# Gripping the loops of a bacterial nucleotidyltransferase domain

How does a helical binder hold a surface made largely of loops? This site, on a bacterial polymerase beta nucleotidyltransferase domain-containing protein, mixes glycines and bare backbone with prolines, leucines and acidic side chains. A partner has to cover the greasy parts without stranding the polar ones.

The target sequence: MSAGDVITDIPGIGPESTAALRAVFFEWYLQEVRLYGSRAKGTHRPGSDIDLCIMVPRLDLKRMASLEEAIDELLLPYEIDLCNYDDIENPALRLHIDRCGVLIFQAE

The starting design, a 72-residue minibinder: SKALEGLIRFPRDHLESFQARLERKAAALEKKLDDGEKVRQILSLFAEYAQEYADAGSEEGRRFLEAVRREQ

The two are predicted to dock like this:
């Protein structure tokens, strides 16, 4: 078993939905994406949002909007929230992501 | 396309957010209704969503899964 963080599936989300999201992340040259929120904490309910934080790179407004459009075109049944880690001003949110953020995508 | 339209309108009293999400995406679904491969892909994604409800014990989720599988 390798040392360090291991890429993990999104709790409660099926393989086709996960693969579709990861393909978009790859196409947009994202390097690291972490899940946060209820699914990362294990407190989610069926249908809970998928809260995603782009750790690397920071996307400017135009690229973030383009990424959101690409995700919308997947027609996934989930609400998907995206943010840039570098733009988070709320210290409690940053701490939550730092401690509980689940690595769901990493380029190599 | 009639199968996908019927599934979108399936009664989901405590799955109301599920139906609302489908309705928000209805224009994209209408655009893809003539493409049988796209319809299958969309139904498979929504089956995954319904499976989460069924795994948590939702009878409505199980009925939705059954409807999706009959159309595949």
């Amino acid at each position: 078993m390798s040392a360090g963080d291991v890429i993990t599936d999104i709790p409660g989300i099926g393989p086709e939905s996960t693969a579709a999201l990861r393909a978009v992340f790859f196409e947009w040259y994202l390097q690291e994406v972490r899940l946060y929120g209820s699914r990362a904490k294990g407190t989610h309910r069926p249908g809970s949002d998928i809260d995603l934080c782009i750790m690397v790179p920071r996307l400017d407004l135009k690229r973030m909007a383009s990424l959101e459009e690409a995700i919308d075109e997947l027609l996934l049944p989930y609400e998907i929230d995206l943010c840039n880690y570098d733009d988070i001003e709320n210290p409690a949110l940053r701490l939550h992501i730092d401690r509980c953020g689940v690595l769901i995508f990493q380029a190599e | 396309s009639k199968a996908l339209e019927g599934l979108i309108r399936f009664p989901r009293d405590h799955l109301e957010s599920f139906q609302a999400r489908l309705e928000r995406k209805a224009a994209a679904l209408e655009k893809k209704l003539d493409d049988g491969e796209k319809v299958r892909q969309i139904l498979s994604l929504f089956a995954e969503y319904a499976q989460e409800y069924a795994d948590a014990g939702s009878e409505e989720g199980r009925r939705f899964l059954e409807a999706v599988r009959r159309e595949q």

Every structure and binding effect here comes from computation, and none from a laboratory measurement. Each round applies edits to the binder, always starting from the running best.

## Helix 3 and the target's loops

Binder Lys25 hydrogen-bonds to the backbone of target Leu76, and binder Ala56 rests on target Pro46. Do K25M and A56Y compromise binding? No, predicted binding is intact but no better, so the starting design remains the running best. Met25 makes no lasting contact, while Tyr56 still meets the proline. The pose shifts: binder Arg21 reaches target Tyr78, and binder Arg24 loses its salt bridge to target Glu79. Gains and losses may cancel.

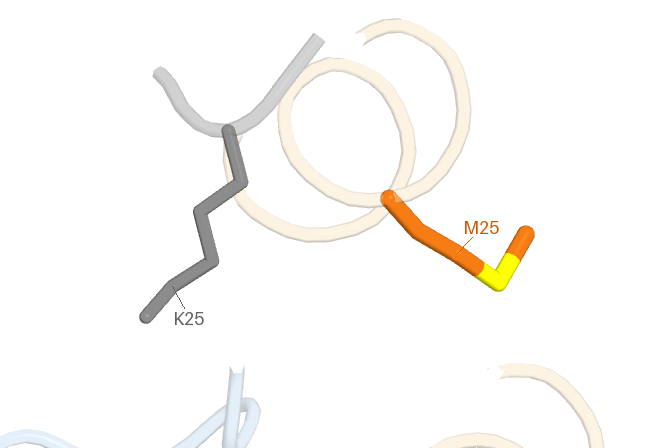
K25M, with the old binder laid onto the new pose and no target residue near enough to draw; close-ups show old side chains in gray, new ones in orange and target residues in blue. Throughout, dashed lines are the polar contacts of just the one model drawn; the description keeps to bonds found in a majority of the models.

Binder Glu48 lies against target Gly14, Pro15 and Glu16, hydrogen-bonding to Ser17 and to the backbone of Glu16 and Ser17. Binder Tyr49 covers target Gly47, Pro77 and Tyr78. With E48S and Y49N, should we expect improvement? No, expect a steep decline, with no reliable placement of the binder. A carboxylate suits the exposed backbone NH groups at the start of a target helix, and serine probably cannot reach them. Asparagine also gives up an aromatic surface.

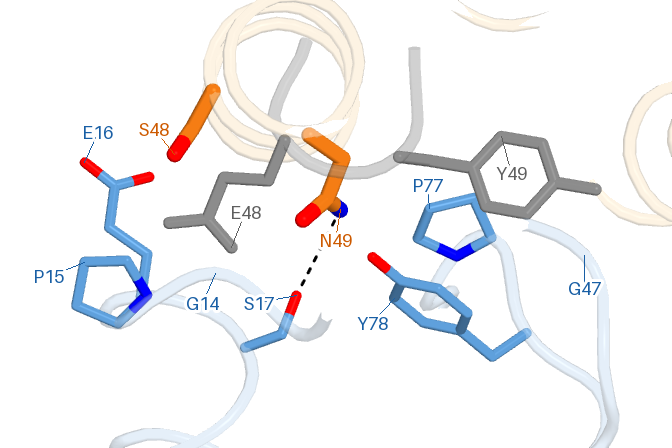
E48S and Y49N beside target Gly14 to Ser17, Pro77 and Tyr78.

Binder Glu52 touches target Gly12 and Pro46, salt-bridges to Arg39 and hydrogen-bonds to the Gly47 backbone. Binder Phe18 has no regular partner, and we have met Lys25 and Glu48. Would F18Y, K25E, E48L and E52P make the binder hold more firmly? No, the prediction is far less firmly, and the complex is uncertain. Both glutamates' polar bonds become impossible and proline tends to break helices, though we cannot apportion the blame.

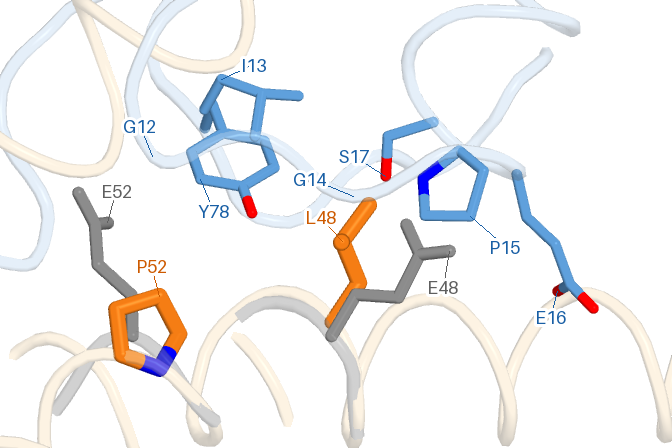
E48L and E52P, laid onto the earlier design's pose near target Gly12 to Ser17 and Tyr78.

Binder Ser44 hydrogen-bonds to target Glu16, and binder Glu52 pairs with target Arg39. What affinity change is expected for S44N with E52V? A large decrease, again without a trustworthy pose. Valine can supply neither salt bridge nor side-chain hydrogen bond, a plausible cause, although Asn44 may contribute.

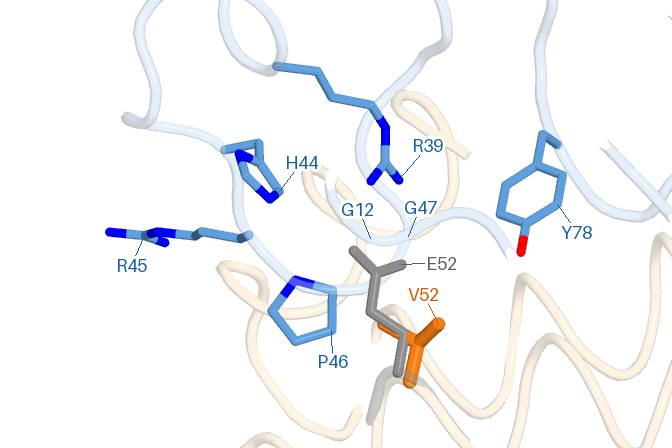
E52V, laid onto the earlier design's pose near target Gly12, Arg39, Pro46 and Gly47.

## Around target Leu75 and Pro77

Binder Leu45 touches target Glu16, Ser17 and Leu76. Binder Phe18 is still unengaged, Lys25 holds the target's Leu76 backbone, and Tyr49 covers its Gly47, Pro77 and Tyr78. Do F18Y, K25R, L45I and Y49F help or harm? They help predicted binding, and this becomes the running best.

In a shifted pose, binder Tyr18 hydrogen-bonds to the target's Leu75 backbone and lies along Leu75 to Pro77. Binder Arg25 salt-bridges to target Asp72 and touches Glu73 and Leu75. Binder Ile45 trades target Ser17 for Pro77, while Phe49 keeps target Pro77 and Tyr78. The bonds from binder Arg24 and Ser44 disappear, but binder Glu48 no longer crowds the like charge of target Glu16. Fuller coverage of the nonpolar loop may explain the gain, which belongs to the edits as a set.

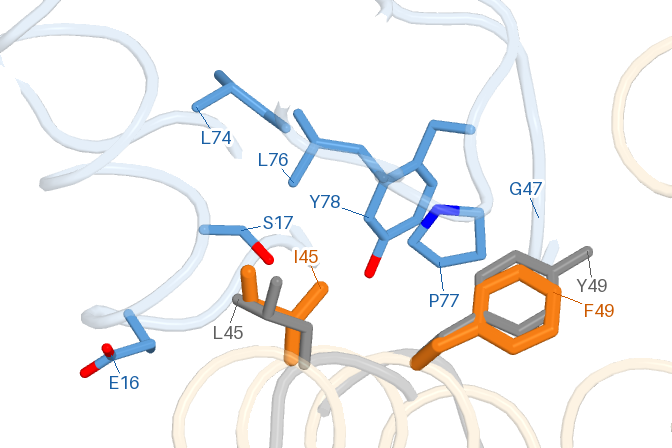
L45I and Y49F beside target Glu16, Leu76, Pro77 and Tyr78.

Binder Tyr18 and Arg25 now hold target Leu75 and Asp72 respectively, while binder Phe46 and Phe49 share target Pro77. Do Y18F, R25K, F46Y and F49A compromise binding? No, the predicted result is about level, and the running best stays. Phe18 lets go and Lys25 only brushes target Leu76. However, Tyr46 takes over the hydrogen bond to the target's Leu75 backbone, and Ala49 still reaches target Pro77 and Tyr78. These may compensate, along with new contacts from binder Leu15 and Arg21 to target Arg45 and Gly47.

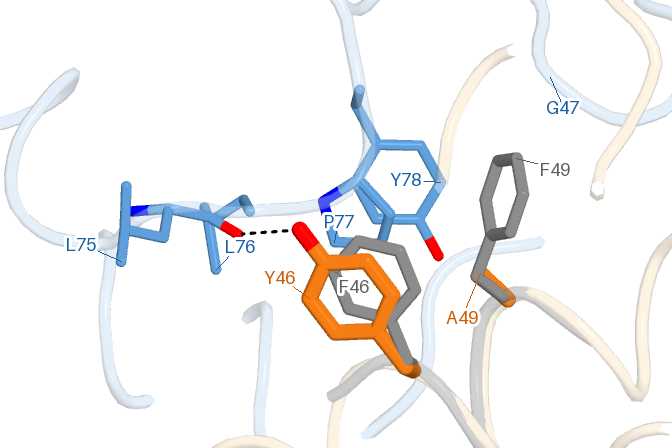
F49A and F46Y beside target Leu75 to Tyr78.

Binder Arg25 pairs with target Asp72, Ile42 touches target Leu75, Phe49 covers target Pro77 and Tyr78, and Glu52 pairs with target Arg39. If we introduce R25L, I42V, F49I and E52D, should the binder improve? No, expect a severe decline and no dependable pose. Leucine cannot form a salt bridge, and aspartate keeps glutamate's charge but may lack its reach.

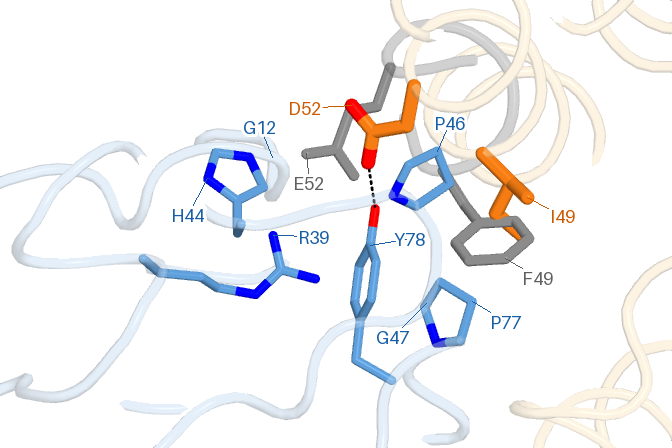
E52D and F49I near target Arg39, Pro46, Gly47, Pro77 and Tyr78.

## The rim near target Glu16

Binder Lys32 has no lasting contact in the running best, and binder Gln41 leans on target Glu16. Would K32Q and Q41R give a firmer hold? No, the modelled hold is about as firm as before, so neither is kept. Gln32 is unengaged, and Arg41 only grazes target Glu16 and Ala20, forming no salt bridge. Binder Arg25 adds a bond to the target's Asp72 backbone, apparently to little effect.

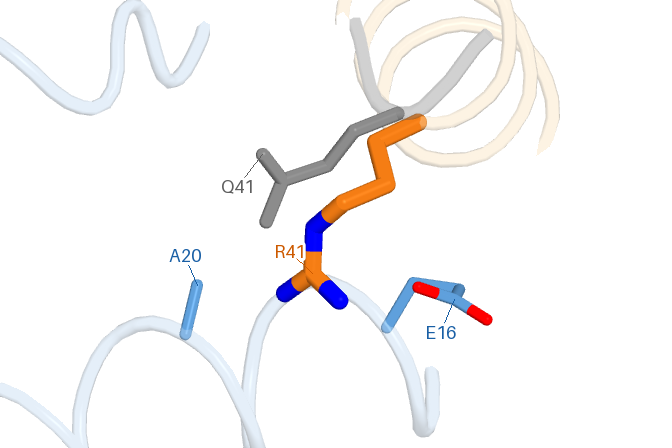
Q41R beside target Glu16 and Ala20.

Binder Val39 has no regular target partner, and Gln41 still leans on target Glu16. What affinity change is expected for V39R with Q41R? A large increase, giving a new running best. Yet binder Arg39 makes no lasting contact and Arg41 just skims target Glu16, while binder Lys32 now meets target Leu75. These contacts do not explain so large a gain. Added positive charge may suit this acidic site, but neither edit is tested alone.

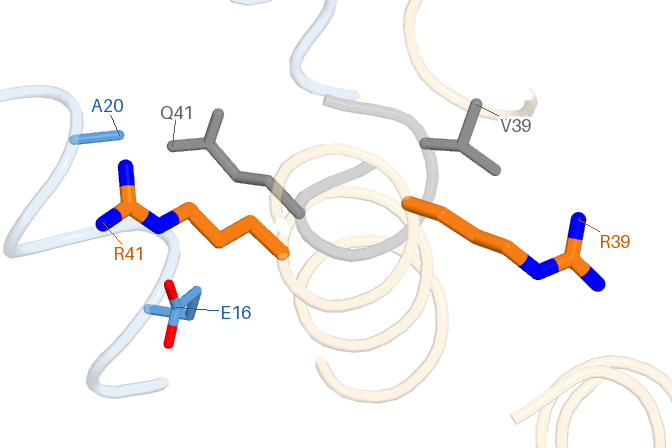
Q41R and V39R, with target Glu16 and Ala20.

## The nonpolar center and its surroundings

Binder Ala28 sits against target Leu75, and binder Ile45 spans target Glu16, Leu76 and Pro77. Do A28Y and I45L help or harm? They harm predicted binding badly and are dropped. Tyr28 keeps target Leu75 and adds a hydrogen bond to Glu73, while Leu45 exchanges target Pro77 for Ser17. Losing the proline or adding bulk at position 28 may outweigh the new bond.

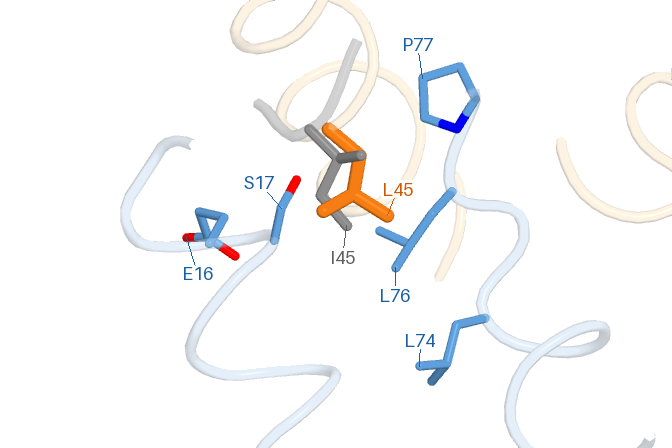
I45L beside target Glu16, Ser17, Leu76 and Pro77.

In the running best, binder Tyr18 simply rests on target Pro77, and binder Gly36 has no partner. Do Y18F and G36P compromise binding? Yes, predicted binding is compromised, and neither is kept. Phe18 retains the proline contact and Pro36 stays clear of the target. Binder His14 gains target Gly47, but binder Phe46 loses target Pro77, and binder Glu52 loses target Gly12 and its bond to Gly47. A rigid proline might disturb helix 3, though the missing hydroxyl could also matter.

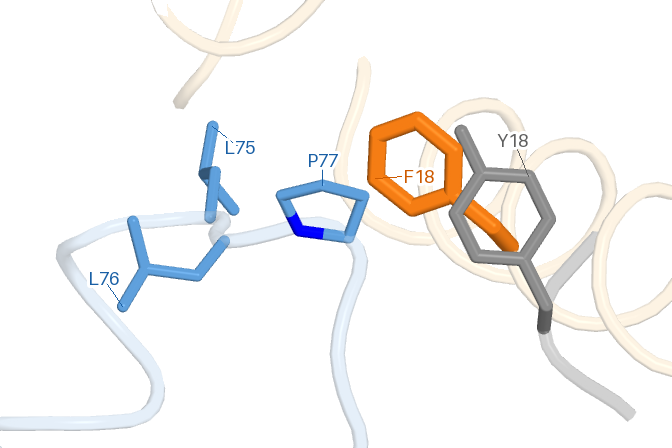
Y18F beside target Leu75, Leu76 and Pro77.

Binder Arg40 salt-bridges to target Glu16, Ile45 and Phe46 both meet target Pro77, and Leu4 has no target contact. Should we expect L4F, R40L, I45V and F46Y to improve things? No, expect a sharp decline. Val45 and Tyr46 keep the same partners and Phe4 finds none, but Leu40 gives up the salt bridge and binder Tyr18 leaves target Pro77. Those losses are plausible causes.

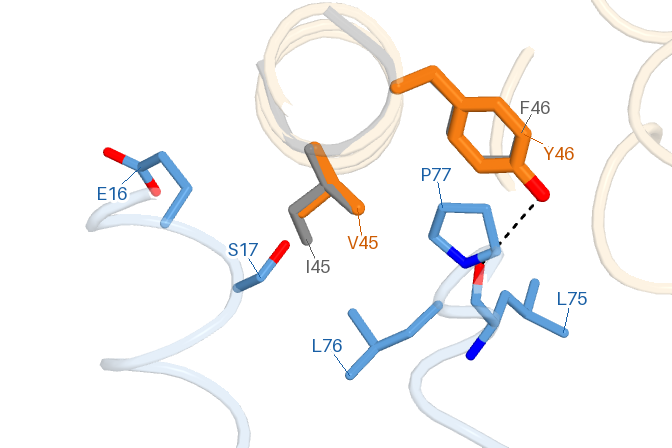
I45V and F46Y beside target Glu16 and Leu75 to Pro77.

Binder Arg21 now salt-bridges to target Asp72, Tyr18 and Ile45 meet target Pro77, and Ala28 meets target Leu75. Would Y18A, R21Y, A28S and I45V hold the target more firmly? No, less firmly, by prediction. Ala18 loses contact, Ser28 scarcely reaches the leucine, and Val45 keeps its partners. Tyr21 bonds to the target's Leu76 backbone and covers Leu76 and Pro77, apparently too little to repay the lost ion pair and packing.

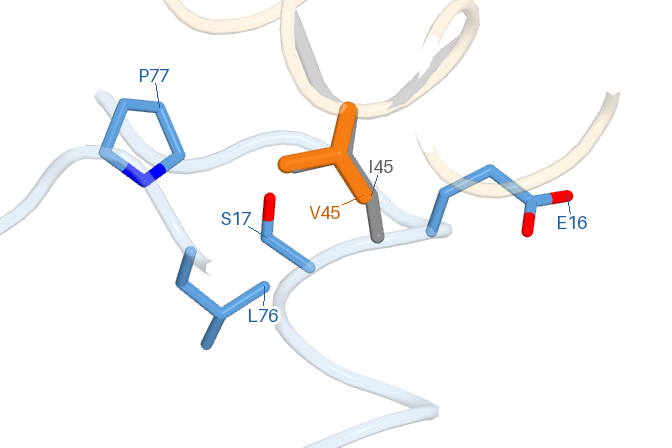
I45V beside target Glu16, Ser17, Leu76 and Pro77.

Binder Ala28 touches target Leu75, and binder Phe49 covers target Pro77 and Tyr78. What affinity change is expected for A28Y with F49G? A large decrease. Tyr28 stays on the leucine, but Gly49 hardly reaches its partners. The pose shifts, parting binder Lys32 from target Leu75 and binder Ile45 and Phe46 from target Pro77. Glycine may loosen the helix, since alanine was tolerated here among other edits. Tyr28, present in both this decline and an earlier one, is also suspect.

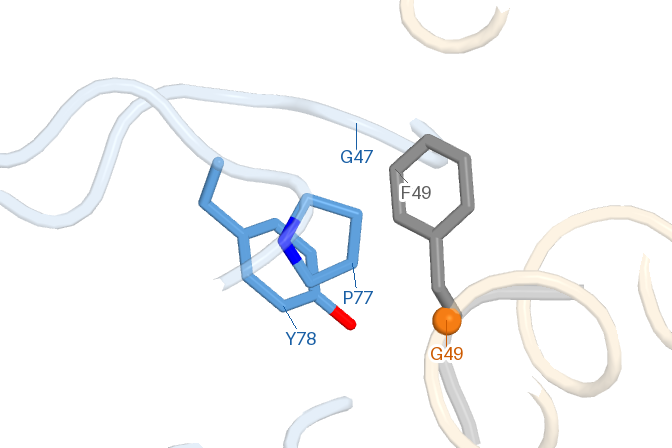
F49G near target Gly47, Pro77 and Tyr78.

Binder Phe10, in a loop, has no target partner, while Ile45 spans target Glu16, Leu76 and Pro77. Do F10Y and I45T help or harm? They harm predicted binding. Tyr10 stays unengaged, Thr45 swaps target Pro77 for Ser17, and binder Tyr18 also leaves that proline. Binder Lys32 gains a salt bridge to target Glu73, and binder Phe49 a backbone bond to target Tyr78. Nonpolar cover on the proline seems to count for more.

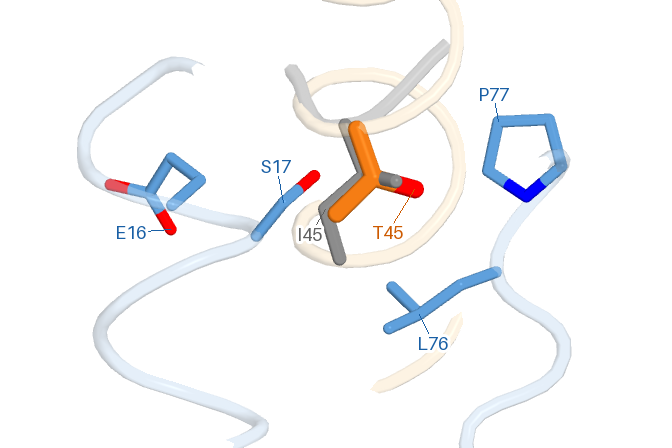
I45T beside target Glu16, Ser17, Leu76 and Pro77.

Binder Leu4 makes no target contact, and binder Tyr18 rests on target Pro77. Do L4Y and Y18A compromise binding? Yes, the modelled binding weakens. Tyr4 finds no partner and Ala18 only brushes the proline, although binder Lys32 bonds to the target's Glu73 backbone. The missing ring is a likely cost, but Tyr4 could affect the binder's own fold.

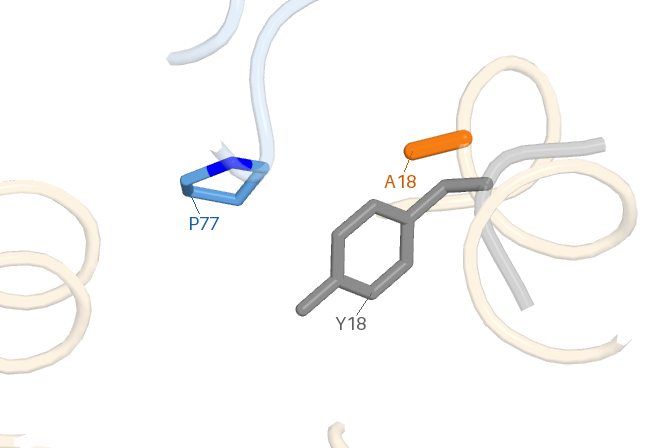
Y18A beside target Pro77.

Binder Ser1 is unengaged, Ile42 grazes target Leu74 and Leu75, and Ile45 and Phe49 share target Pro77. Should S1K, I42F, I45M and F49V bring improvement? No, expect a steep decline, with no credible placement. The three interface replacements are all still nonpolar, so shape may matter as much as greasiness.

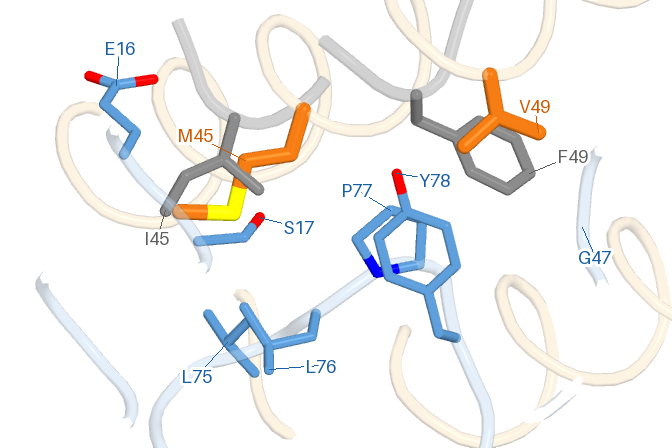
I45M and F49V near target Glu16 and Leu75 to Tyr78.

Binder Arg9 has no partner, Tyr18 rests on target Pro77, and Glu48 bonds to target Glu16 and Ser17. Binder Tyr53 covers target Pro46 and Gly47 and bonds to the Pro46 backbone. Would R9Y, Y18R, E48K and Y53H hold more firmly? No, far less firmly in the prediction, and the pose is unresolved. Lysine cannot accept glutamate's hydrogen bonds and histidine has less reach than tyrosine, so several losses may combine.

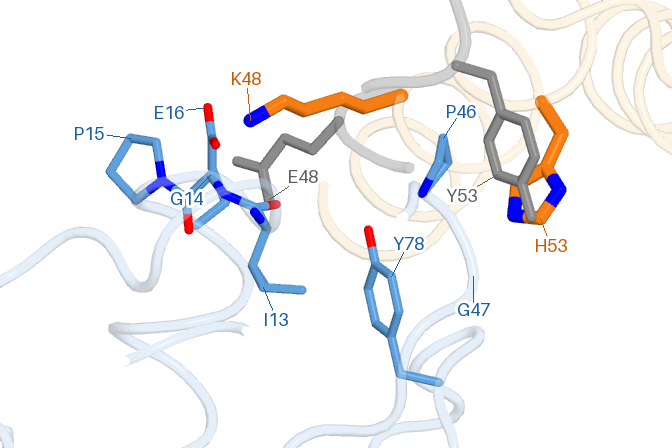
E48K and Y53H near target Gly14 to Glu16, Pro46 and Gly47.

## What this target wants

The overall best carries F18Y, K25R, L45I and Y49F, followed by V39R and Q41R. Its predicted binding is far better than the starting design's, and its interface is modelled with confidence.

Its sequence: SKALEGLIRFPRDHLESYQARLERRAAALEKKLDDGEKRRRILSIFAEFAQEYADAGSEEGRRFLEAVRREQ

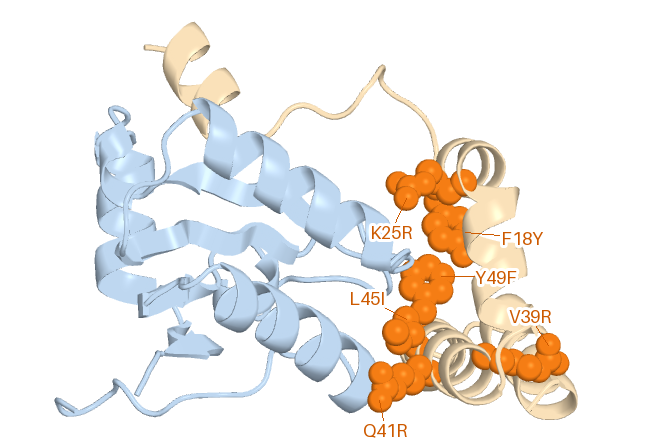
The final complex, with the target pale blue, the binder pale orange and side chains that differ from the start as orange spheres.

The predictions favor a nonpolar cradle for target Pro77, built from isoleucine at binder position 45 and aromatic rings at 18, 46 and 49, though position 49 can shrink to alanine in some settings. Binder Ala28, Leu29 and Lys32 cover target Leu75, while binder Tyr53 and Ala56 cover target Pro46.

On the polar side, they favor glutamate at binder position 48, facing the start of the target's helix, and at 52, facing target Arg39 and Gly47. Binder arginines at 21 and 25 pair with target Asp72, and one at 40 pairs with target Glu16. Arginines at binder positions 39 and 41 are favored together, for reasons the contacts leave open.

The predictions argue against replacing either glutamate, putting tyrosine at 28, exchanging Ile45, or introducing proline or glycine into helix 3. Each of these changes comes with other edits, so the warnings remain inferences.